# Mutating a minibinder against an IS200-like transposase domain

An aspartate lies near the start of a β-strand in this target, just beyond a turn where a helix ends and leaves its backbone carbonyls available for hydrogen bonding. The protein is a transposase IS200-like domain-containing protein from Gammaproteobacteria, and its partner here was an 83-residue minibinder. All structures and effects on binding described below were computed, and none was measured.

Target sequence: MTQARSTQISLQDTAYYHCISRCVRRAFLCGEDAYSGKSFEHRRLWLVERMRLLSQVFAIDVCAYAIMSNHYHLVLHVDTATANSWSDEEVAQRWTTLYKAPLLVTRWLNGELKSKAETRKTLELIDDWRERLTGISWFMRNINEYVAREKIISDTHRFDALAISN

Starting binder: RREELLRLLEEFLRREAPEAYALLEELRRLRDEGEVDEVVVVPTPRERLSARARDAIWGLAAGEDDEEAISELIEEFRRWRDR

Backbone model:
Amino acid sequence: MTQARSTQISLQDTAYYHCISRCVRRAFLCGEDAYSGKSFEHRRLWLVERMRLLSQVFAIDVCAYAIMSNHYHLVLHVDTATANSWSDEEVAQRWTTLYKAPLLVTRWLNGELKSKAETRKTLELIDDWRERLTGISWFMRNINEYVAREKIISDTHRFDALAISN
Amino acid sequence: RREELLRLLEEFLRREAPEAYALLEELRRLRDEGEVDEVVVVPTPRERLSARARDAIWGLAAGEDDEEAISELIEEFRRWRDR
Repeated sequence: MTQARSTQISLQDTAYYHCISRCVRRAFLCGEDAYSGKSFEHRRLWLVERMRLLSQVFAIDVCAYAIMSNHYHLVLHVDTATANSWSDEEVAQRWTTLYKAPLLVTRWLNGELKSKAETRKTLELIDDWRERLTGISWFMRNINEYVAREKIISDTHRFDALAISN
Repeated sequence: RREELLRLLEEFLRREAPEAYALLEELRRLRDEGEVDEVVVVPTPRERLSARARDAIWGLAAGEDDEEAISELIEEFRRWRDR
């Protein structure tokens, strides 16, 4: 479920984008704890480290960012030439860093496919992934899903700690 | 030295990615209007910087304090400027 709202300002002749993502739930990053700058800084680091990982995997460069308690701004550059230069193997390795590898692709990487039909299907998946790795929506979806997951884990830990001390 | 690195990085954006620089200046305007708190500049197109340089810039954005990485970045951007 893609819940990130992105506003892209893009001209047809440019590969640079100003993207805005706003969490529709209140207290996106660190807005819930007004007295704790550590809580905001901790969750801000989730975004920074995720952007660092994604910039290594996607063909998208982060040029600048601004992170607030309830949204963030990105200046992105989409580098399709780099994505087009990757071998099919490199695309599959990049995509499966972030998403579960289908068995067909795992077998293909190991040299285990024997039919042309299986190979064709695999290459179609890889073509889709090559395009997705230039996609701003996939980039921001991954960030937003990661932050949401980390918030759930963090909230569960606090709840468990309170239950013990009570 | 962080100040010198930031000046070199901004010069790099202005020359090599003027569209990105224009968007950076829009973010700074929003900061000046109080709508955005802090704007951080990070690496630009990977073809102009080594993978090590890009990772070092991300490390600085993450709060890592690495004087050797800063010095290496300064030298890399000086070489770019002087070509």

In the starting model, binder R46 paired with that aspartate, target D61. The binder loop containing V40 and V42 ran alongside the target strand bearing C63 and Y65. Binder helix 2 covered target Y16, H18, H73 and V75, while helix 3 lay against the target helix carrying R52 and S55. Each design was compared with its parent sequence, the best one up to that point.

## 1. V40I+R46Q+D55G

V40I+R46Q+D55G made predicted binding far weaker. In the parent, binder V40 had hydrogen-bonded through its backbone to target Y65, R46 had engaged D61 and the backbone of S55, F58 and I60, and D55 had paired with target R52. The mutant could not be placed reliably on the target, so its contacts could not be read. Removing charged partners and putting glycine in a helix were both plausible costs, but the mutations could not be separated.

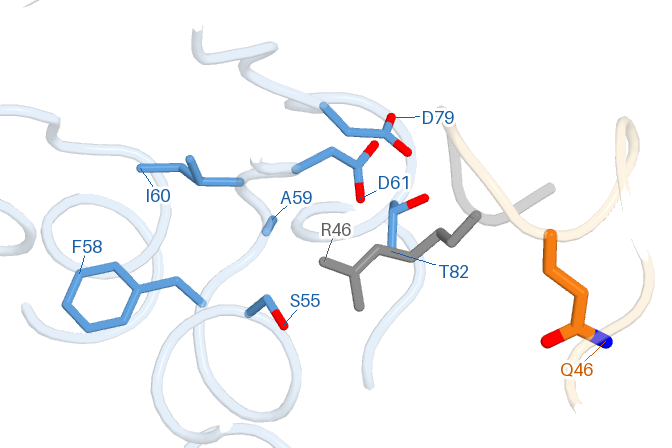
R46Q near target S55, F58, I60 and D61, with the old side chain in gray, the new one in orange and target residues in blue. Here and below, any dashes link polar atoms that lie close in one sampled model; the discussion ignores those that don't recur across predictions.

## 2. L27F

With L27F alone, predicted binding was much weaker. The leucine, in binder helix 2, had rested on target H18, H73 and V75. Phenylalanine gave up H18 and reached A64, Y65 and A66, while binder L23 lost its packing against target Y16 and Y17. The larger ring may have shifted the helix, gaining surface in one place at the expense of another.

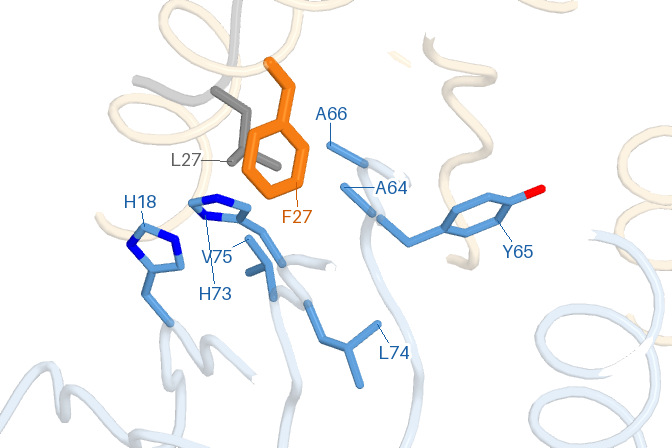
L27F among target H18, A64, Y65, A66, H73 and V75.

## 3. L23E+E26Q+E64D

Predicted binding weakened with L23E+E26Q+E64D. In helix 2, the glutamate at 23 hydrogen-bonded to target H18 and touched V75 and I164, but abandoned the leucine's contacts with Y16 and Y17. Q26 lost what had been only a glancing contact with H18. The shorter D64, in a binder loop, no longer formed a salt bridge with target R52, although it also escaped the like charge of E49. The new hydrogen bond apparently did not cover the combined losses.

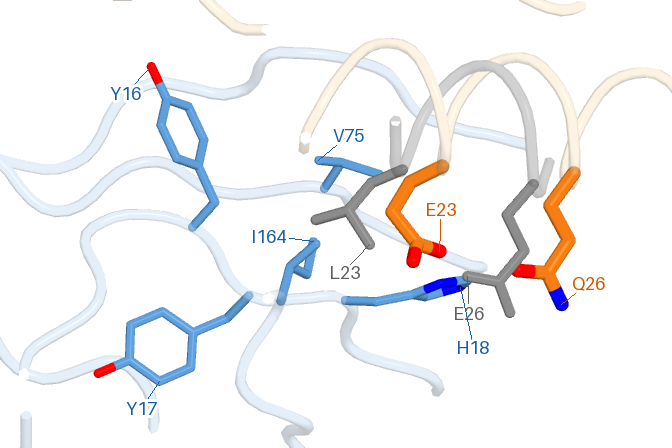
L23E and E26Q beside target Y16, Y17, H18, V75 and I164.

## 4. L23R+L30M+E47R

L23R+L30M+E47R gave stronger predicted binding and became the parent sequence. R23 kept contact with target H18 and V75, as arginine's long aliphatic stem allows, though it lost Y16 and Y17. M30 settled against target H73, which leucine had only grazed. In the binder loop, E47 had lacked a consistent partner, whereas R47 formed a salt bridge with target D79. That charge reversal made sense beside an acidic residue, but the gain belonged to the set as a whole.

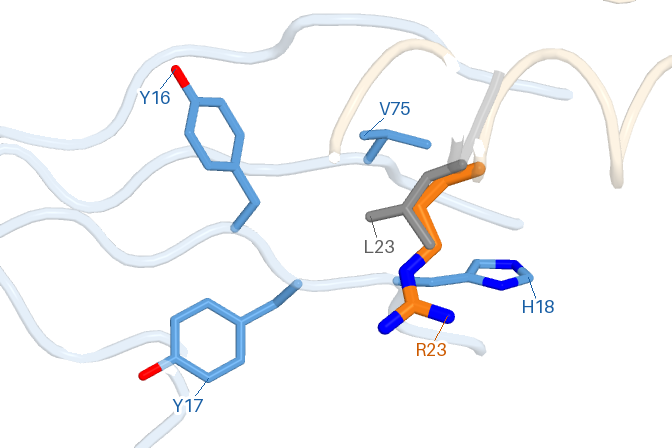
L23R with target Y16, Y17, H18 and V75.

## 5. P45L

P45L strengthened predicted binding by a large margin and was carried forward. The side chain itself explained little: proline had brushed target D61, and leucine only brushed D61 and C63. Around it, however, binder T44 gained a backbone hydrogen bond with target V62, R46 gained contact with A59, and V36 packed against H73. Proline restricts both its own backbone and that of the preceding residue, so its removal probably let the loop fit the target strand more closely.

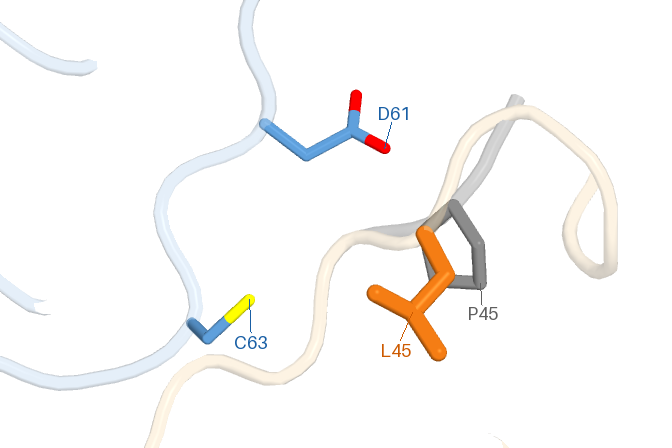
P45L next to target D61 and C63.

## 6. L27T+V36L+P43M

Predicted binding fell sharply with L27T+V36L+P43M. The small, polar T27 only skimmed target H18 and V75, where leucine had packed against H18 and H73. Binder R23 also lost H18, and L13 lost C63. In the loop, L36 added target A66 to its contacts, and M43 supplied a backbone hydrogen bond to C63. Loosened packing under helix 2 may have outweighed these additions, though no single mutation could be blamed.

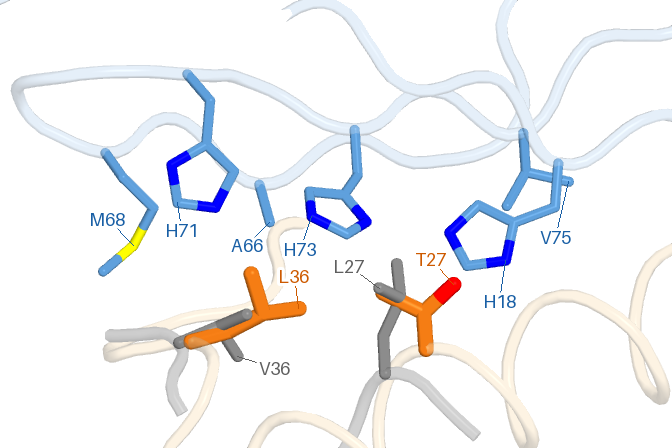
V36L and L27T near target H18, A66, M68, H73 and V75.

## 7. E26D+E38V+R46M

For E26D+E38V+R46M, predicted binding was far weaker than the parent's. Binder R46 had hydrogen-bonded to the backbone of target S55, F58 and I60 and formed a salt bridge with D61. Methionine, long but with neither a charge nor a side-chain donor, held no lasting contact. V38 forfeited the salt bridge to target R44, and D26 lost a marginal touch on H18. The emptied site at D61 seemed the likeliest cause, with the lost R44 pairing a possible contributor.

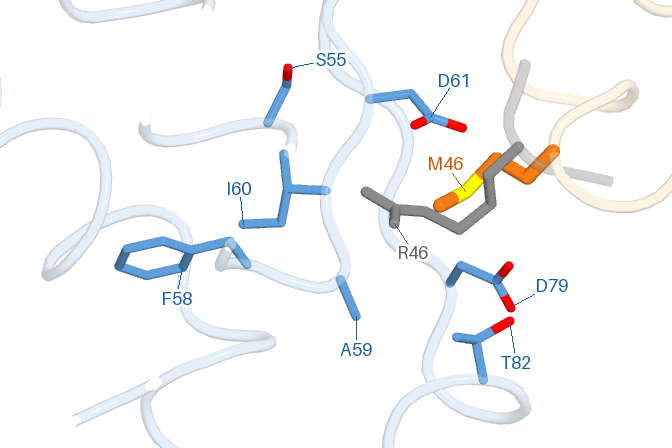
R46M at the site formed by target S55, F58, A59, I60, D61 and T82.

## 8. A61V

A61V left predicted binding about the same, and the parent was retained. In binder helix 3, the alanine had made only light contact with target V48 and Y65. Valine packed properly against Y65, but binder V42 lost target V62 and other contacts were reshuffled. There appeared to be room for a slightly larger hydrophobic group, without any net reward.

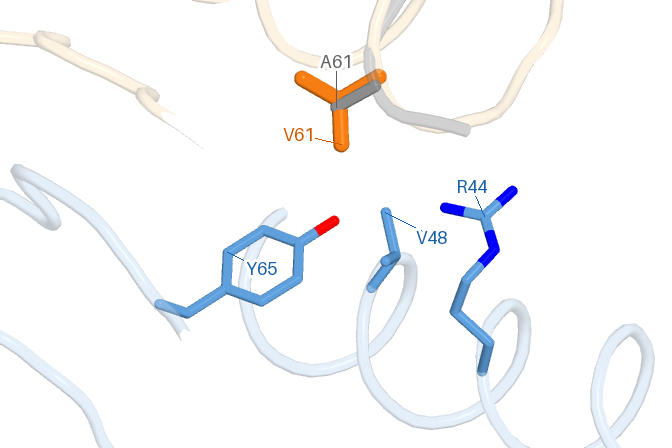
A61V facing target R44, V48 and Y65.

## 9. V40N+V41Y+R47F

V40N+V41Y+R47F weakened predicted binding. Binder N40 preserved both the backbone hydrogen bond and the packing with target Y65, and Y41 was as marginal against C63 and A64 as valine had been. The clearest change was at binder 47, where phenylalanine exchanged the D79 salt bridge for packing on target H77. This suggested a preference for positive charge there, although asparagine's poorer suitability for an extended backbone could also have mattered.

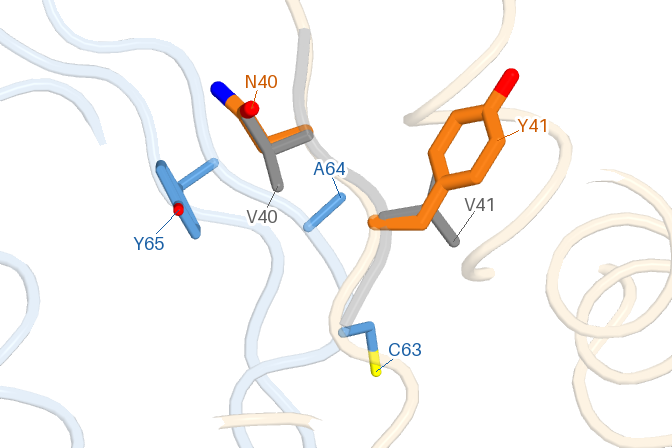
V40N and V41Y along target C63, A64 and Y65.

## 10. T44Y

A large drop in predicted binding followed T44Y. The binder threonine had hydrogen-bonded to the backbone of target V62 through both its main chain and its hydroxyl. Tyrosine lost this grip, instead reaching the backbone of S55 and lying against S55 and D61. Binder V42 also lost V62, and R46 lost A59. A short hydroxyl side chain probably fastened the loop to the strand in a way that a bulky ring could not.

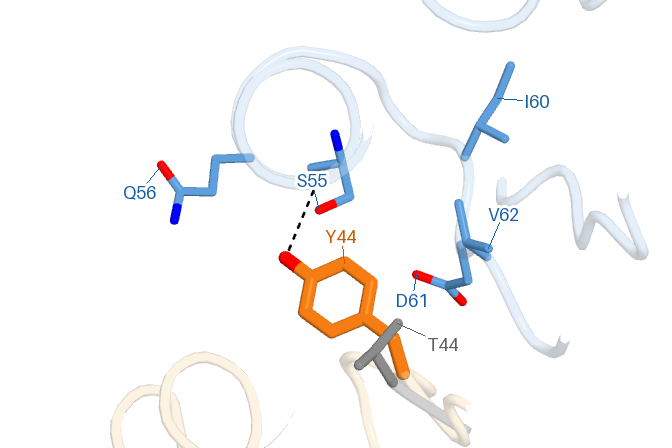
T44Y near target S55, I60, D61 and V62.

## 11. D55A

Predicted binding was essentially unchanged by D55A, which was not kept. The aspartate in binder helix 3 had made a salt bridge and a backbone hydrogen bond with target R52; alanine scarcely reached it. Binder W58 also lost packing against S55. The ion pair seemed dispensable, perhaps because binder E64 offered R52 another partner or because alanine suits a helix.

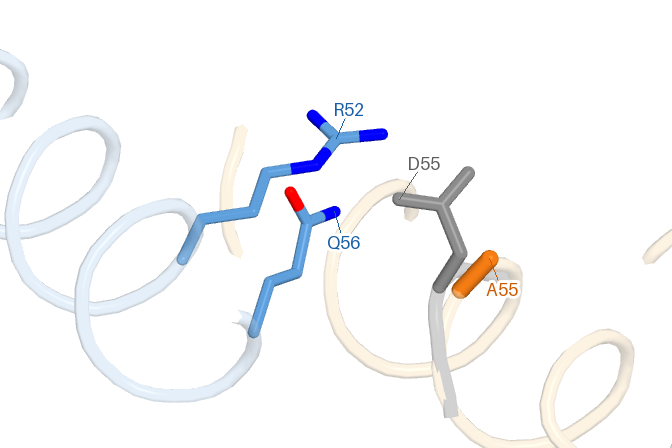
D55A opposite target R52 and Q56.

## 12. E19L

E19L made no appreciable difference to predicted binding, so the parent stood. Near the start of binder helix 2, the glutamate had lain against target Y16, and leucine lay against Y17 instead. Trading one tyrosine contact for another suggested a position with little preference between a charged and a hydrophobic side chain.

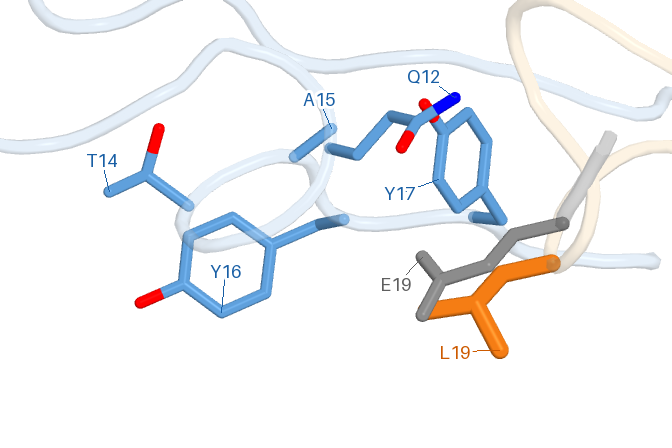
E19L beside target T14, Y16 and Y17.

## 13. A62G

With A62G, predicted binding stayed roughly level and the parent was unchanged. This alanine in binder helix 3 had only fringe contacts with target L45, V48, E49 and R52, and glycine remained near L45 and V48. The methyl group evidently contributed little, and glycine's usual cost in a helix did not show.

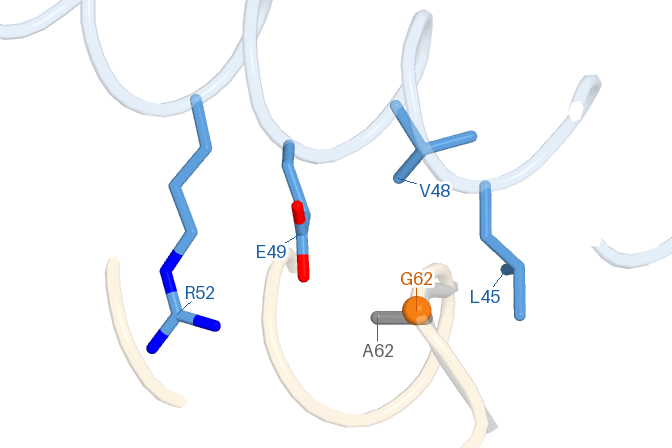
A62G across from target L45, V48, E49 and R52.

## 14. W58Y

W58Y was about neutral for predicted binding and was not adopted. The tryptophan in binder helix 3 had covered target V48, M51, R52, S55 and V62, with a hydrogen bond to S55. Tyrosine lost V48 and that bond but retained the rest, while binder D37 gained a backbone hydrogen bond with target I67. Either aromatic ring appeared able to cover this patch.

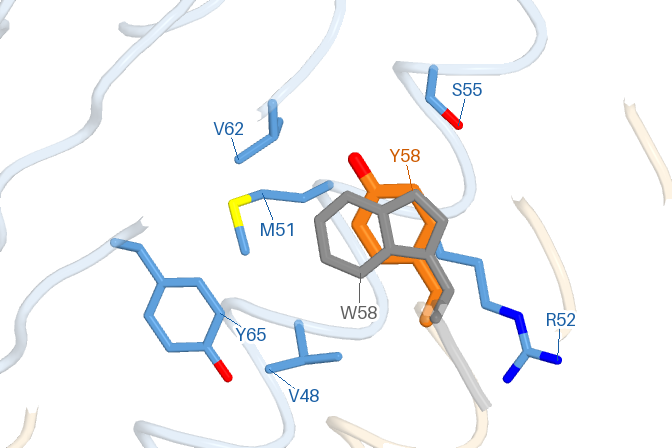
W58Y against target V48, M51, R52, S55 and V62.

## 15. L27F+D37N+R46H

L27F+D37N+R46H led to weaker predicted binding. Binder F27 again spread toward target A64, Y65 and A66, this time keeping H18. N37 touched target F40 and made a backbone hydrogen bond with I67. H46 still hydrogen-bonded to D61 and the S55 backbone, but lacked arginine's salt bridge and its bonds to F58 and I60. Binder T44 also lost its main-chain bond to V62. Histidine, shorter and mostly neutral, seemed an incomplete substitute, though L27F had already been costly alone on an earlier parent.

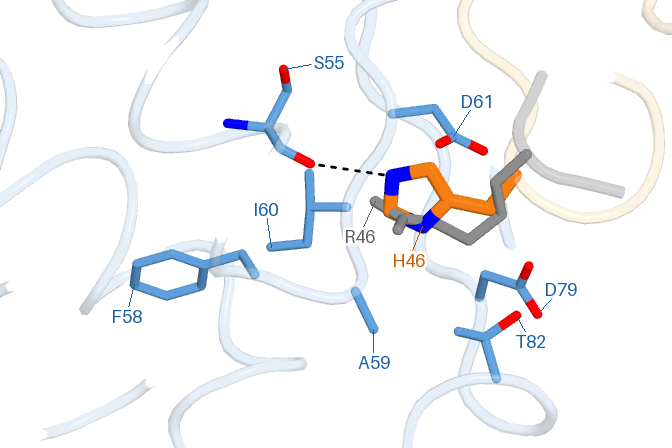
R46H near target S55, F58, I60 and D61.

## 16. R46K

Predicted binding after R46K was comparable to the parent's, and arginine was retained. The binder lysine reproduced the salt bridge with target D61 and the hydrogen bonds to the backbone of S55, F58 and I60. It gave up packing on A59 and T82, and binder T44 lost its main-chain bond to V62, without evident cost. The site therefore seemed to need a long, positively charged donor more than arginine specifically.

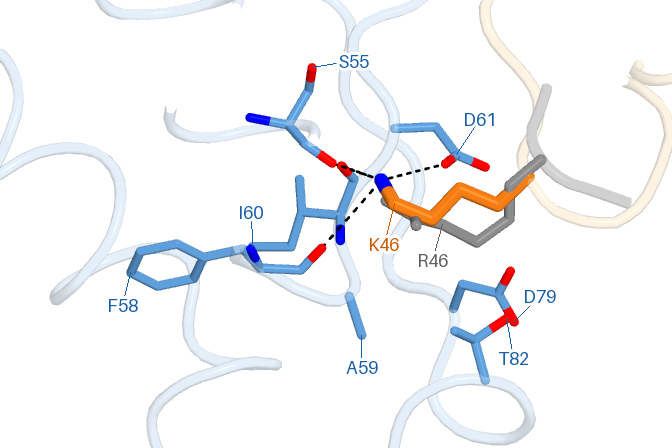
R46K with target S55, F58, A59, I60, D61 and T82.

## The resulting binder

The best sequence was design 5, which carried L23R+L30M+P45L+E47R. Its predicted binding was far stronger than that of the starting binder, and its interface was modelled with confidence.

Final binder: RREELLRLLEEFLRREAPEAYARLEELRRMRDEGEVDEVVVVPTLRRRLSARARDAIWGLAAGEDDEEAISELIEEFRRWRDR

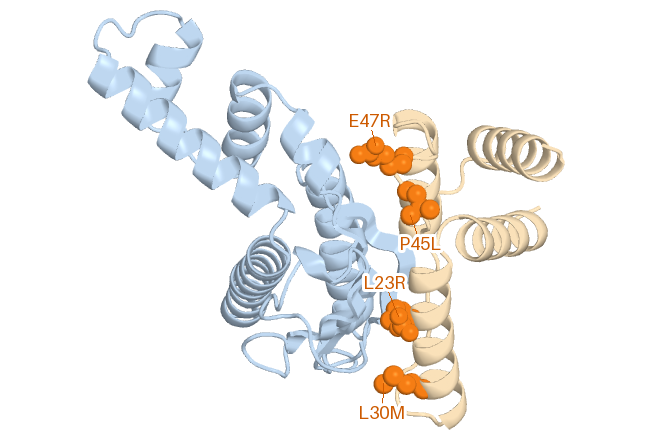
The whole final complex, with the target in pale blue, the binder in pale orange and side chains that differ from the start as orange spheres.

## What the target wanted

The predictions favored a binder loop fitted closely along the target strand from D61 to Y65. Binder V40 and V42 supplied backbone pairing and compact hydrophobic packing, T44 added a short hydroxyl side chain, and leucine served much better than proline at 45. Position 46 suited arginine or lysine, reaching both target D61 and the neighboring backbone carbonyls. Arginine at binder 47 and glutamate at 38 complemented target D79 and R44, though neither was tested alone.

On helix 2, the models favored leucine at 27 against target H18 and H73, with R23 and M30 supported as part of a combined change. On helix 3, tryptophan or tyrosine at 58 covered the patch around target M51 and V62. Binder positions 19, 55, 61 and 62 tolerated the single mutations tried, without benefit.

The clearest things to avoid were bulky aromatics at binder 27 and 44. Every design that removed the positive charge at 46 was also predicted to bind more weakly, although each carried other mutations as well.